A binder for this site on a CheW-like domain-containing protein from Alphaproteobacteria had to cover exposed aliphatic and aromatic side chains while accommodating the charged groups and backbone amides among them. Burying the former is generally favorable, whereas the latter need new partners to replace the water they lose. All structures and binding effects described here were computed, and none was tested experimentally.

Target sequence: MASLQIIIFDVCGTACALHRSAVREFLPLPRLWRPPAMPRPVAGFFNLGGDAVPVLRLDVLFGLQKAEDAPEADLYRHLILIGAGGSAGPSALLVDRVLDVATVNAAQLSDVKQAETLNGCVEAEVTWGDRLVHLLSAERILLREEQQALAELGRQAQSRLDEWAVSA

Starting sequence of the 74-residue minibinder: MLTEEQIELLAAIAKYLGPEDEERFRKFFLKNNTQYNPEEFKSLDEEGRKRLVDLLKELIELHEKLQELEEEDQ

The two are predicted to dock like this:
């Protein structure tokens, strides 16, 4: 029986998931550095062990973002750290809440009805209990043209972190 | 080793934790070498602080599940 492990999480009331193999860690939202002129989906960068890690707002990427939230609302949100250590290093997805780490079997998966659902990032639908959960592709999230812009901003952010570490 | 900010944050959270949870939080923060702002936690009202701690407990439980699954794959 084929089974898979997924991370289930919430983005503006929409239930989403990622393959466990794509997820490196869960973090509470740390202090972010926000360079000027960031693409709208980028919340900023944070220092993880000396590396500047970009934070992507999934609600913005999926067109789910509400009107302006209170600033302290971000303190209660979670990061999902993704990336298998490719040339760009890890990225973090800003989500409302991580819900579960679950094992499902292939019979619970079904095809995506509309290819453009959640900006084309859904690879399958998962029936989890009585809910339908969008199984996302980490690769599709990262492959958008934002991926190139994030790499350029990440290099700028890393340069600033290196300058402050030396001058401190 | 924990940073000074992590130590200050854990001290501020400690009054909302039982003894078993203090060690779980410390272990989690030791693994996650990133910067948090203890002043943001302290600026919340009492209800907000309790809510943040509860959400952190849930996240740490999920972190522990993630680690268990990684160990089983070995």
């Amino acid at each position: 029986m084929a089974s898979l492990q997924i991370i289930i999480f919430d983005v503006c009331g929409t239930a989403c998931a990622l393959h466990r193999s794509a997820v490196r860690e869960f973090l509470p939202l740390p202090r972010l550095w926000r360079p000027p002129a960031m693409p709208r989906p980028v919340a900023g960068f944070f220092n993880l062990g000396g590396d500047a890690v970009p934070v992507l707002r999934l609600d913005v990427l999926f067109g789910l973002q509400k009107a302006e939230d209170a600033p302290e609302a971000d303190l209660y949100r979670h990061l999902i750290l993704i990336g298998a250590g490719g040339s760009a290093g890890p990225s973090a997805l800003l989500v409302d809440r991580v819900l579960d780490v679950a094992t499902v079997n292939a019979a619970q998966l079904s095809d995506v009805k509309q290819a453009e659902t959640l900006n084309g990032c859904v690879e399958a639908e998962v029936t989890w209990g009585d809910r339908l959960v969008h199984l996302l592709s980490a690769e599709r999230i990262l492959l958008r043209e934002e991926q190139q812009a994030l790499a350029e901003l990440g290099r700028q952010a890393q340069s600033r972190l290196d300058e402050w570490a030396v001058s401190a | 080793m924990l940073t000074e900010e992590q130590i200050e944050l854990l001290a501020a959270i400690a009054k909302y934790l039982g003894p078993e949870d203090e060690e779980r939080f410390r272990k989690f923060f030791l693994k996650n070498n990133t910067q948090y702002n203890p002043e943001e936690f302290k600026s919340l009202d009492e209800e907000g602080r309790k809510r943040l701690v509860d959400l952190l407990k849930e996240l740490i439980e999920l972190h522990e599940k993630l680690q268990e699954l990684e160990e089983e794959d070995q």

In the starting model, the binder's fourth helix ran from target Tyr76 past Phe26 to Arg20. Its second helix and the following loop met target Leu27 to Arg31 and the region around Asn47. Each variant was compared with its parent, the best design at that point.

The first variant, Arg51Tyr + Leu56Arg, replaced binder residues resting against target Tyr76 and Pro28, respectively. Relative to the parent, it was predicted to bind worse and was discarded. Both contacts persisted and Arg56 hydrogen-bonded to the backbone of target Leu75, but the binder loop lost its bonds to target Asn47 and Gly49. That loss, or placing a charge against proline, may have outweighed the gain.

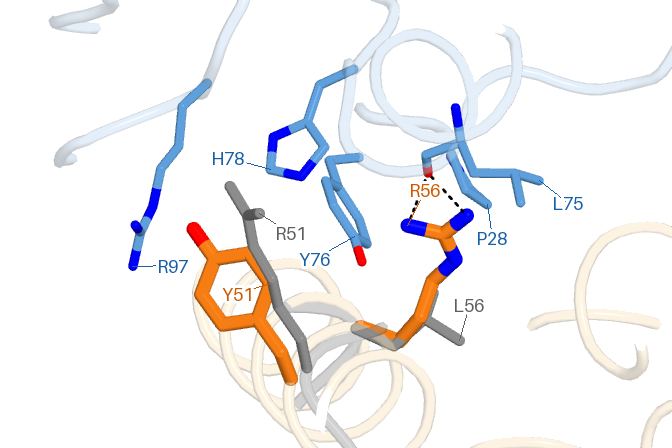
Arg51Tyr + Leu56Arg near target Pro28, Leu75 and Tyr76, with old side chains in gray, new ones in orange and target residues in blue. Only one of the repeated predictions is pictured each time, with dashes for its possible hydrogen bonds; some don't hold up in repeat predictions, and the text doesn't count them.

In Asn37Asp + Leu66Lys + Glu70Asp, the original asparagine touched target Arg31, the leucine lay against Arg20 and Phe26, and the glutamate grazed Arg20 and Val23. The variant was of interest because predicted binding hardly moved, and the parent was retained. Asp37 and Asp70 formed salt bridges with target Arg31 and Arg20, while Lys66 bonded to the backbone of target Val23. Such polar contacts may only have repaid the cost of shedding water.

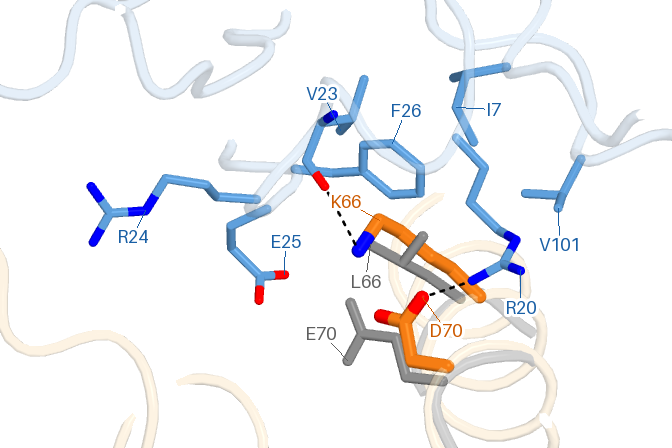
Leu66Lys + Glu70Asp beside target Arg20, Val23 and Phe26.

Gln35Asp + Leu59Val altered a loop residue paired through its backbone with target Arg31, and a leucine contacting target Phe26, Leu27, Pro28, His78 and Val98. The computed verdict was improved binding, and this variant became the parent. Asp35 kept the backbone pairing and added a hydrogen bond to target Asn47. Val59 still covered target Phe26 to Pro28, while binder Leu55 gained contact with target Pro28, Arg77 and His78. A better anchored loop or a better seated helix could have been responsible.

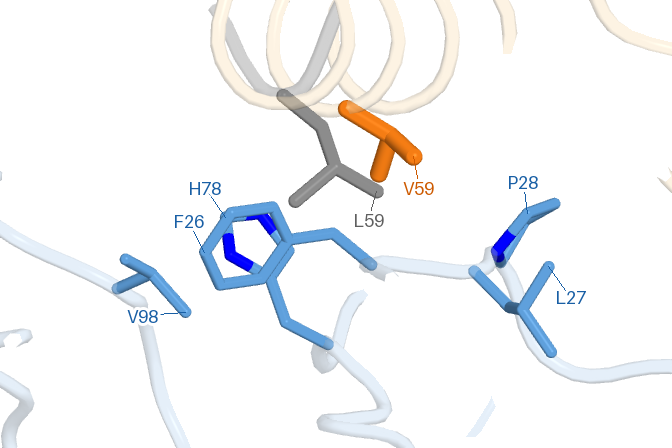
Leu59Val among target Phe26, Leu27, Pro28, His78 and Val98.

Leu52Phe + Leu66Phe + Leu69Asp replaced leucines that touched, in turn, target Tyr76, Arg20 and Phe26, and Arg20 and Val101. The combination was predicted to be highly detrimental to binding and was dropped. Both phenylalanines reached more of the target, and Asp69 formed a salt bridge with target Arg20 but left Val101. Crowding by the rings or lost nonpolar contact at binder position 69 may have cost more than these additions supplied.

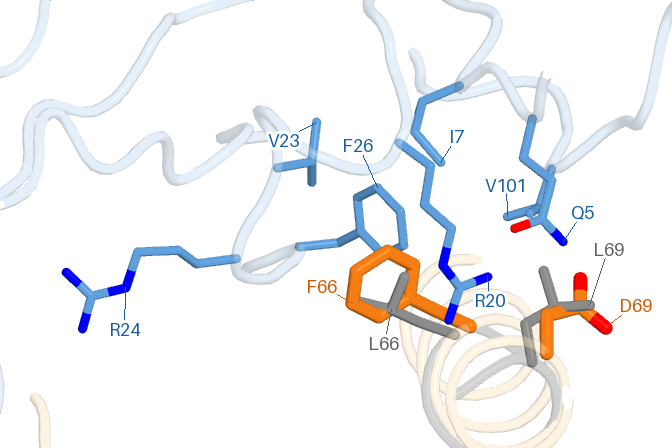
Leu66Phe + Leu69Asp with target Arg20, Phe26 and Val101.

Asn32Ser + Glu40Lys changed an asparagine that hydrogen-bonded to target Glu25 and touched Leu27, and a glutamate lying against target Leu75. So mutated, the binder was expected to bind about as strongly as the parent, which was kept. Ser32 scarcely reached the target, whereas Lys40 retained the Leu75 contact and paired with target Glu72. The changes may have cancelled, or each may have mattered little.

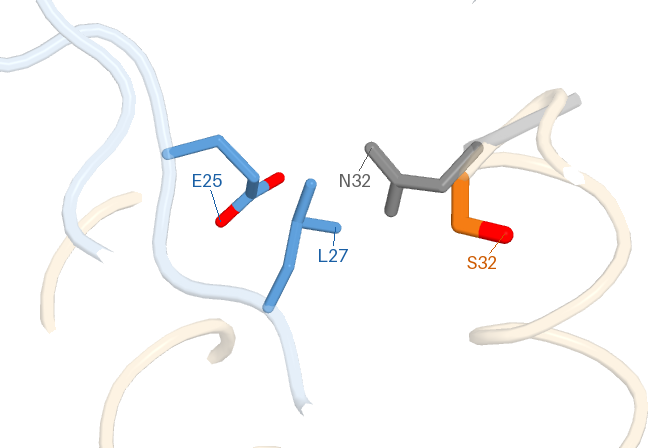
Asn32Ser next to target Glu25 and Leu27.

Asn32Thr + Pro38Val + Val53Ala altered the same asparagine, a proline that skimmed target Arg31, and a valine with no consistent target contact. The modelled effect on binding was positive, and all three mutations passed into the new parent. Thr32 lay against target Glu25 and Leu27 without the former hydrogen bond, while Val38 and Ala53 remained peripheral. The contacts did not explain the gain, which might have arisen within the binder's own fold.

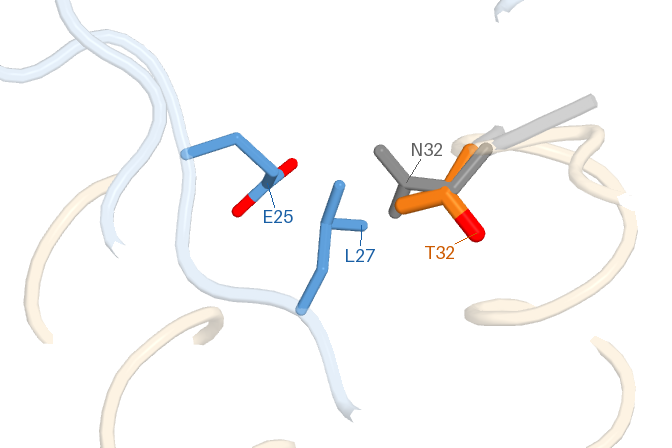
Asn32Thr next to target Glu25 and Leu27.

Arg51Lys + Leu56His returned to the binder positions facing target Tyr76 and Pro28. Relative to the parent, it probably bound worse, according to the prediction, and was set aside. Each new residue kept its predecessor's partner, so the cause was not evident. Histidine, like arginine earlier, may have been too polar a cover for the proline ring, although position 51 changed on both occasions.

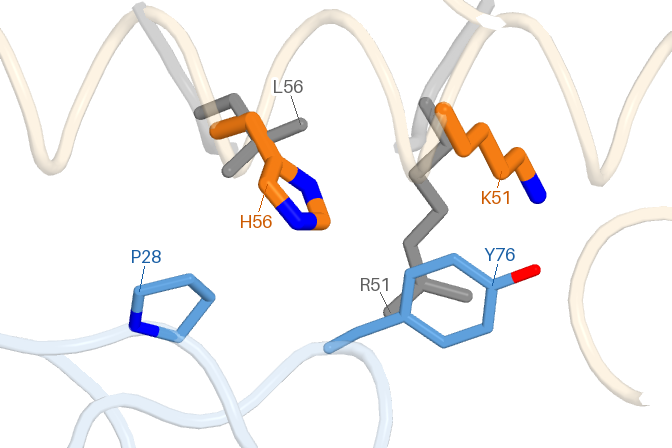
Arg51Lys + Leu56His with target Pro28 and Tyr76.

Asn33Lys + Thr34Ala + Glu58Asp involved an asparagine backbone-bonded to target Gly49, a threonine against target Pro30, and a glutamate linking target His78 and Arg97. It merited attention because it impaired predicted binding, leaving the parent in place. Lys33 kept the backbone bond, and Ala34 met target Phe46 instead. Asp58 held target Arg97 but lost the hydrogen bond to His78, plausibly through its shorter reach. The salt bridge from binder Glu5 to target Arg31 also disappeared.

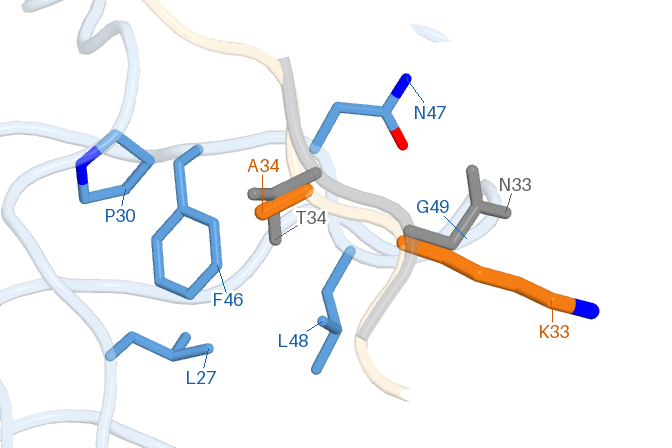
Asn33Lys + Thr34Ala near target Pro30, Phe46 and Gly49.

Asn37Asp + Leu62Val changed the asparagine beside target Arg31 and a leucine spanning target Phe26 and Val98. The computed verdict was worsened binding, and the variant was rejected. Both residues kept their partners, but binder Glu58 lost its bond to target His78. Since Asn37Asp had appeared in a neutral variant, suspicion fell on the shorter, β-branched valine, which may have filled this hydrophobic patch less well.

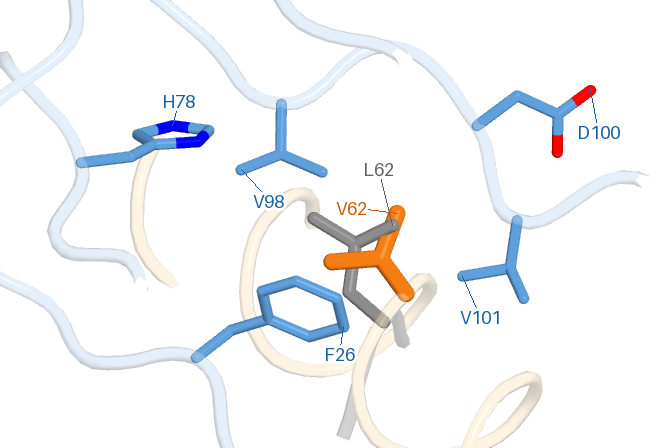
Leu62Val facing target Phe26, His78 and Val98.

Thr34Ala + Glu40Gln + Leu62Val replaced that leucine again, with the threonine on target Pro30 and a glutamate now only brushing target Leu75. Modelling indicated that it was likely detrimental to binding, and the parent stood. Ala34 contacted target Phe46 and Gln40 settled against target Leu75. Val62 kept the leucine's partners, but the bond between binder Glu58 and target His78 was again absent, suggesting a subtly different seating of the helix.

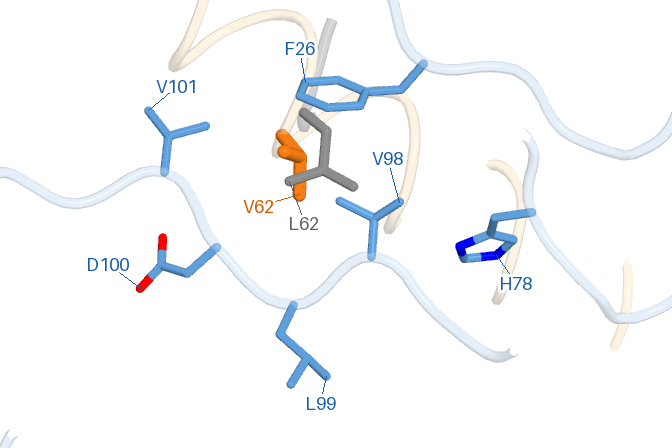
Leu62Val with target Phe26, His78 and Val98 to Val101.

His63Gln + Leu69Val changed a histidine hydrogen-bonded to target Glu25 and a leucine against target Arg20 and Val101. With these mutations, the binder was expected to bind far less strongly, and neither was kept. Gln63 bonded to the backbone of target Phe26 instead, and Val69 added contact with target Gln5. Binder Thr32, Leu52 and Glu58 each lost an interaction, so the penalty may have been spread across the interface.

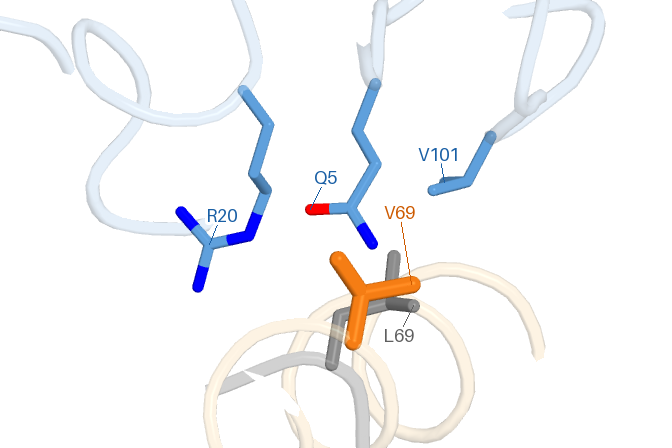
Leu69Val beside target Gln5, Arg20 and Val101.

In Thr34Ala + Tyr36Phe + Leu52Tyr, the original threonine touched target Pro30, the tyrosine covered Pro28 and Pro30 while its backbone bonded to Arg31, and the leucine met Leu75. The predicted effect on binding was negative, and the parent remained. Tyr52 preserved its contact, but Ala34 was left at the margin and Phe36 retained only target Pro28. Uncovering target Pro30 and loosening the binder loop offered a plausible explanation.

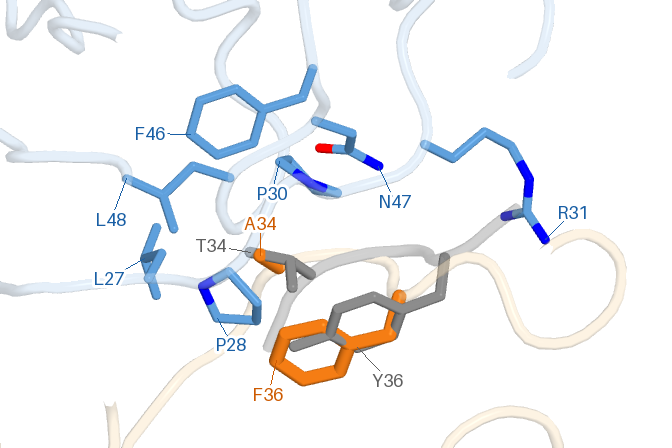
Thr34Ala + Tyr36Phe around target Pro28, Pro30, Arg31 and Phe46.

Asp35Ser + Asn37Trp + Glu58Gln replaced the aspartate bonded to target Arg31 and Asn47, the asparagine against Arg31, and the glutamate linking His78 and Arg97. Relative to the parent, it was predicted to bind far worse and was discarded. The binder shifted, with Trp37 lying across target Pro28 to Pro30, Ser35 disengaged and binder Phe28 displaced from its partners. Gln58 kept the hydrogen bond but not the salt bridge. The bulky indole may have forced a poorer arrangement as polar anchors were removed.

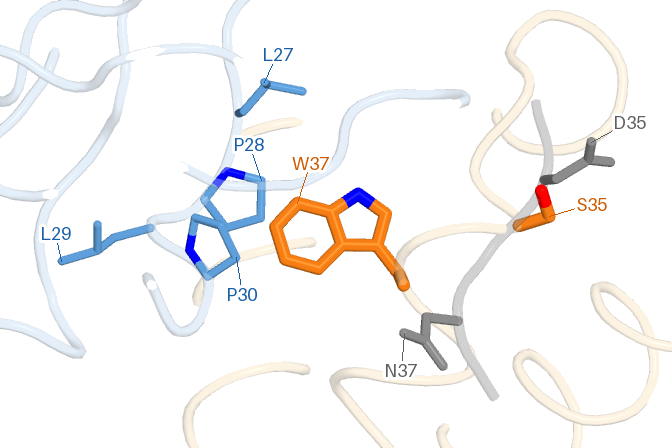
Asp35Ser + Asn37Trp near target Leu27 to Pro30, with the parent superimposed on the variant's pose.

Phe28Tyr + His63Gln altered the ring resting on target Leu27 and Pro28 and the histidine bonded to target Glu25. The pair was instructive because it impaired computed binding, and it was not adopted. Both new side chains hydrogen-bonded to the backbone of target Phe26, but Tyr28 no longer covered target Leu27. Binder Thr32, Leu52 and Glu58 lost the same interactions as in the earlier His63Gln variant, which pointed tentatively to the glutamine.

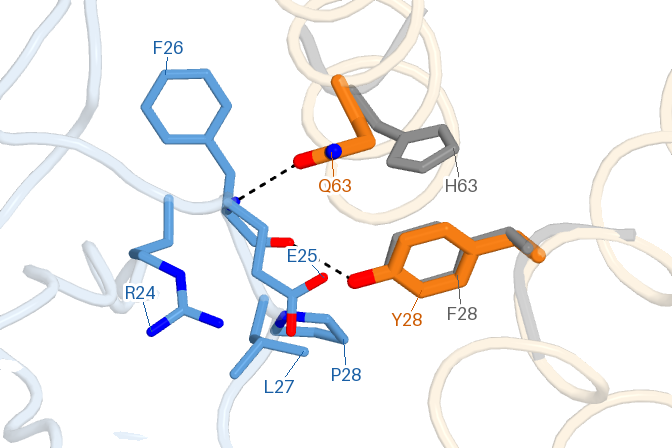
Phe28Tyr + His63Gln along target Arg24 to Pro28.

Glu39Leu + Leu62Val changed a glutamate without a stable target partner and the leucine on target Phe26 and Val98. The modelled verdict was greatly worsened binding, so the parent was retained. Val62 kept those contacts and Leu39 reached target Pro30, but the binder loop lost its backbone bonds to target Gly49 and Arg31. That disruption may explain why the decline exceeded those of the earlier Leu62Val variants.

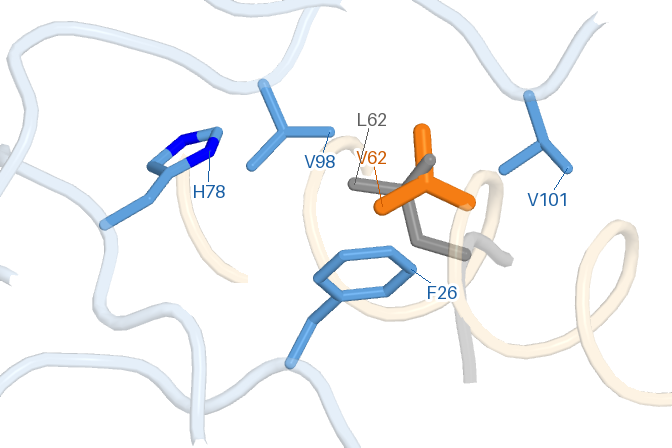
Leu62Val opposite target Phe26, Val98 and Val101.

Leu62Glu + Asp73Asn replaced the same leucine and an aspartate salt-bridged to target Arg20. It was predicted to be strongly detrimental to binding and was rejected. Glu62 bonded to the backbone of target Val101 but sat close to Asp100, while Asn73 exchanged the salt bridge for a hydrogen bond to target Gln5. Although binder Glu70 took over the pairing with Arg20, charge repulsion and a carboxylate on a hydrophobic patch were probably costly.

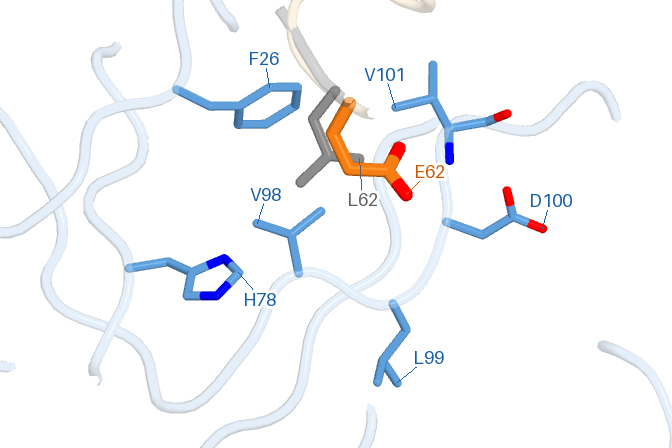
Leu62Glu among target Phe26, Val98, Asp100 and Val101.

Asn33Arg + Thr34Val changed the loop residues that engaged target Gly49 and Pro30. So altered, the binder was expected to bind about as strongly as before, and the parent was kept. Arg33 lost the backbone bond and binder Asp35 released target Asn47, but Val34 touched both target Pro30 and Phe46. Broader nonpolar contact may have offset the polar losses.

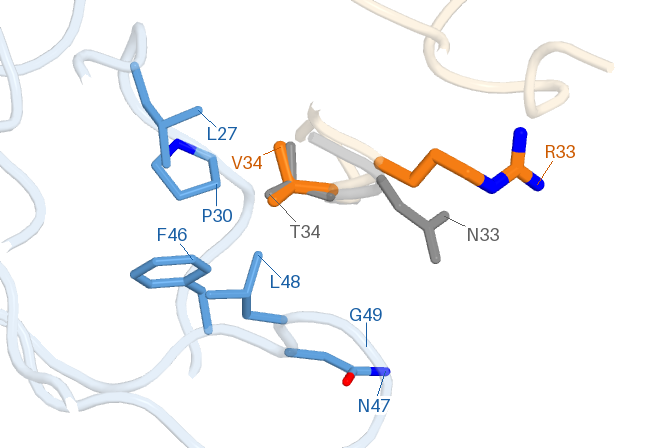
Asn33Arg + Thr34Val near target Pro30, Phe46, Asn47 and Gly49.

Phe28Ile + Glu39Ile replaced the ring on target Leu27 and Pro28 and the glutamate that lacked a target partner. The predicted effect on binding was sharply negative, and the variant was dropped. Ile28 only grazed target Glu25, Ile39 found no lasting contact, and binder Thr32 and Asn33 lost their interactions. Isoleucine probably lacked the reach and flat face of the ring, though a contribution from position 39 could not be excluded.

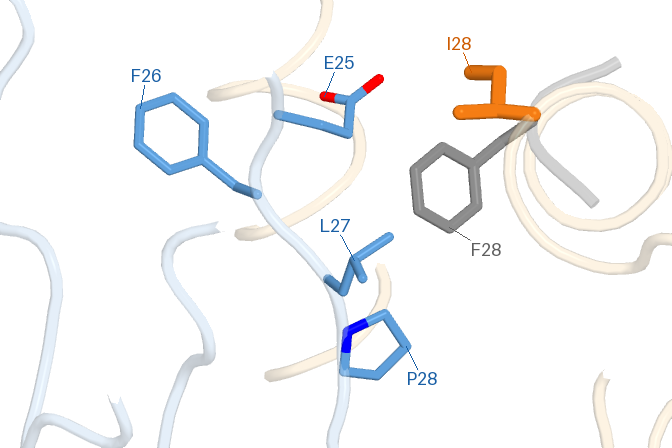
Phe28Ile beside target Glu25, Phe26, Leu27 and Pro28.

The best design was therefore Asn32Thr + Gln35Asp + Pro38Val + Val53Ala + Leu59Val, which had a confidently modelled interface and was predicted to bind better than the starting binder.

Final sequence: MLTEEQIELLAAIAKYLGPEDEERFRKFFLKTNTDYNVEEFKSLDEEGRKRLADLLKEVIELHEKLQELEEEDQ

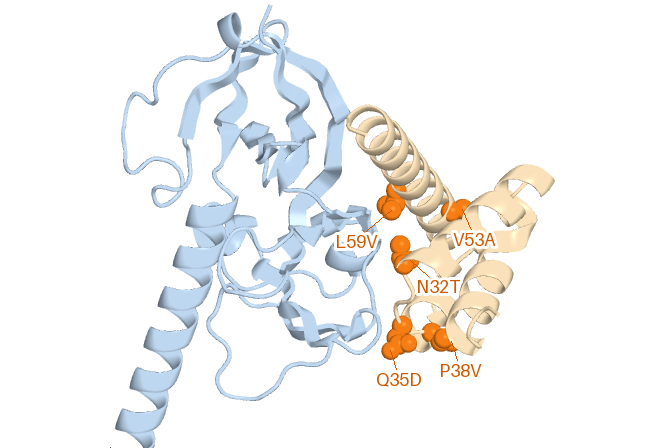
The final complex, with the target in pale blue, the binder in pale orange and side chains that differ from the start as orange spheres.

Because mutations were always combined, preferences at single positions remained inferences. The predictions favored a closely fitted nonpolar center: binder Phe28, Leu56 and a compact Val59 over target Phe26 to Pro28, Leu62 on target Phe26 and Val98, and Leu66 and Leu69 beside target Arg20. At the end of the binder's second helix and in its loop, they favored Thr32 against target Leu27, Tyr36 and either threonine or valine at position 34 over target Pro30, and Asp35 bonded to target Arg31 and Asn47. Around this center, binder Glu58 complemented target His78 and Arg97, His63 met target Glu25, and Asp73 paired with target Arg20.

The predictions disfavored variants that shortened or charged binder position 62, replaced Phe28 or His63, made position 56 polar, reduced position 34 to alanine, or placed large nonpolar groups at 37 or 39. Extra salt bridges and hydrogen bonds brought no dependable benefit, and the favored designs kept both the hydrophobic cover and the loop's backbone pairing intact.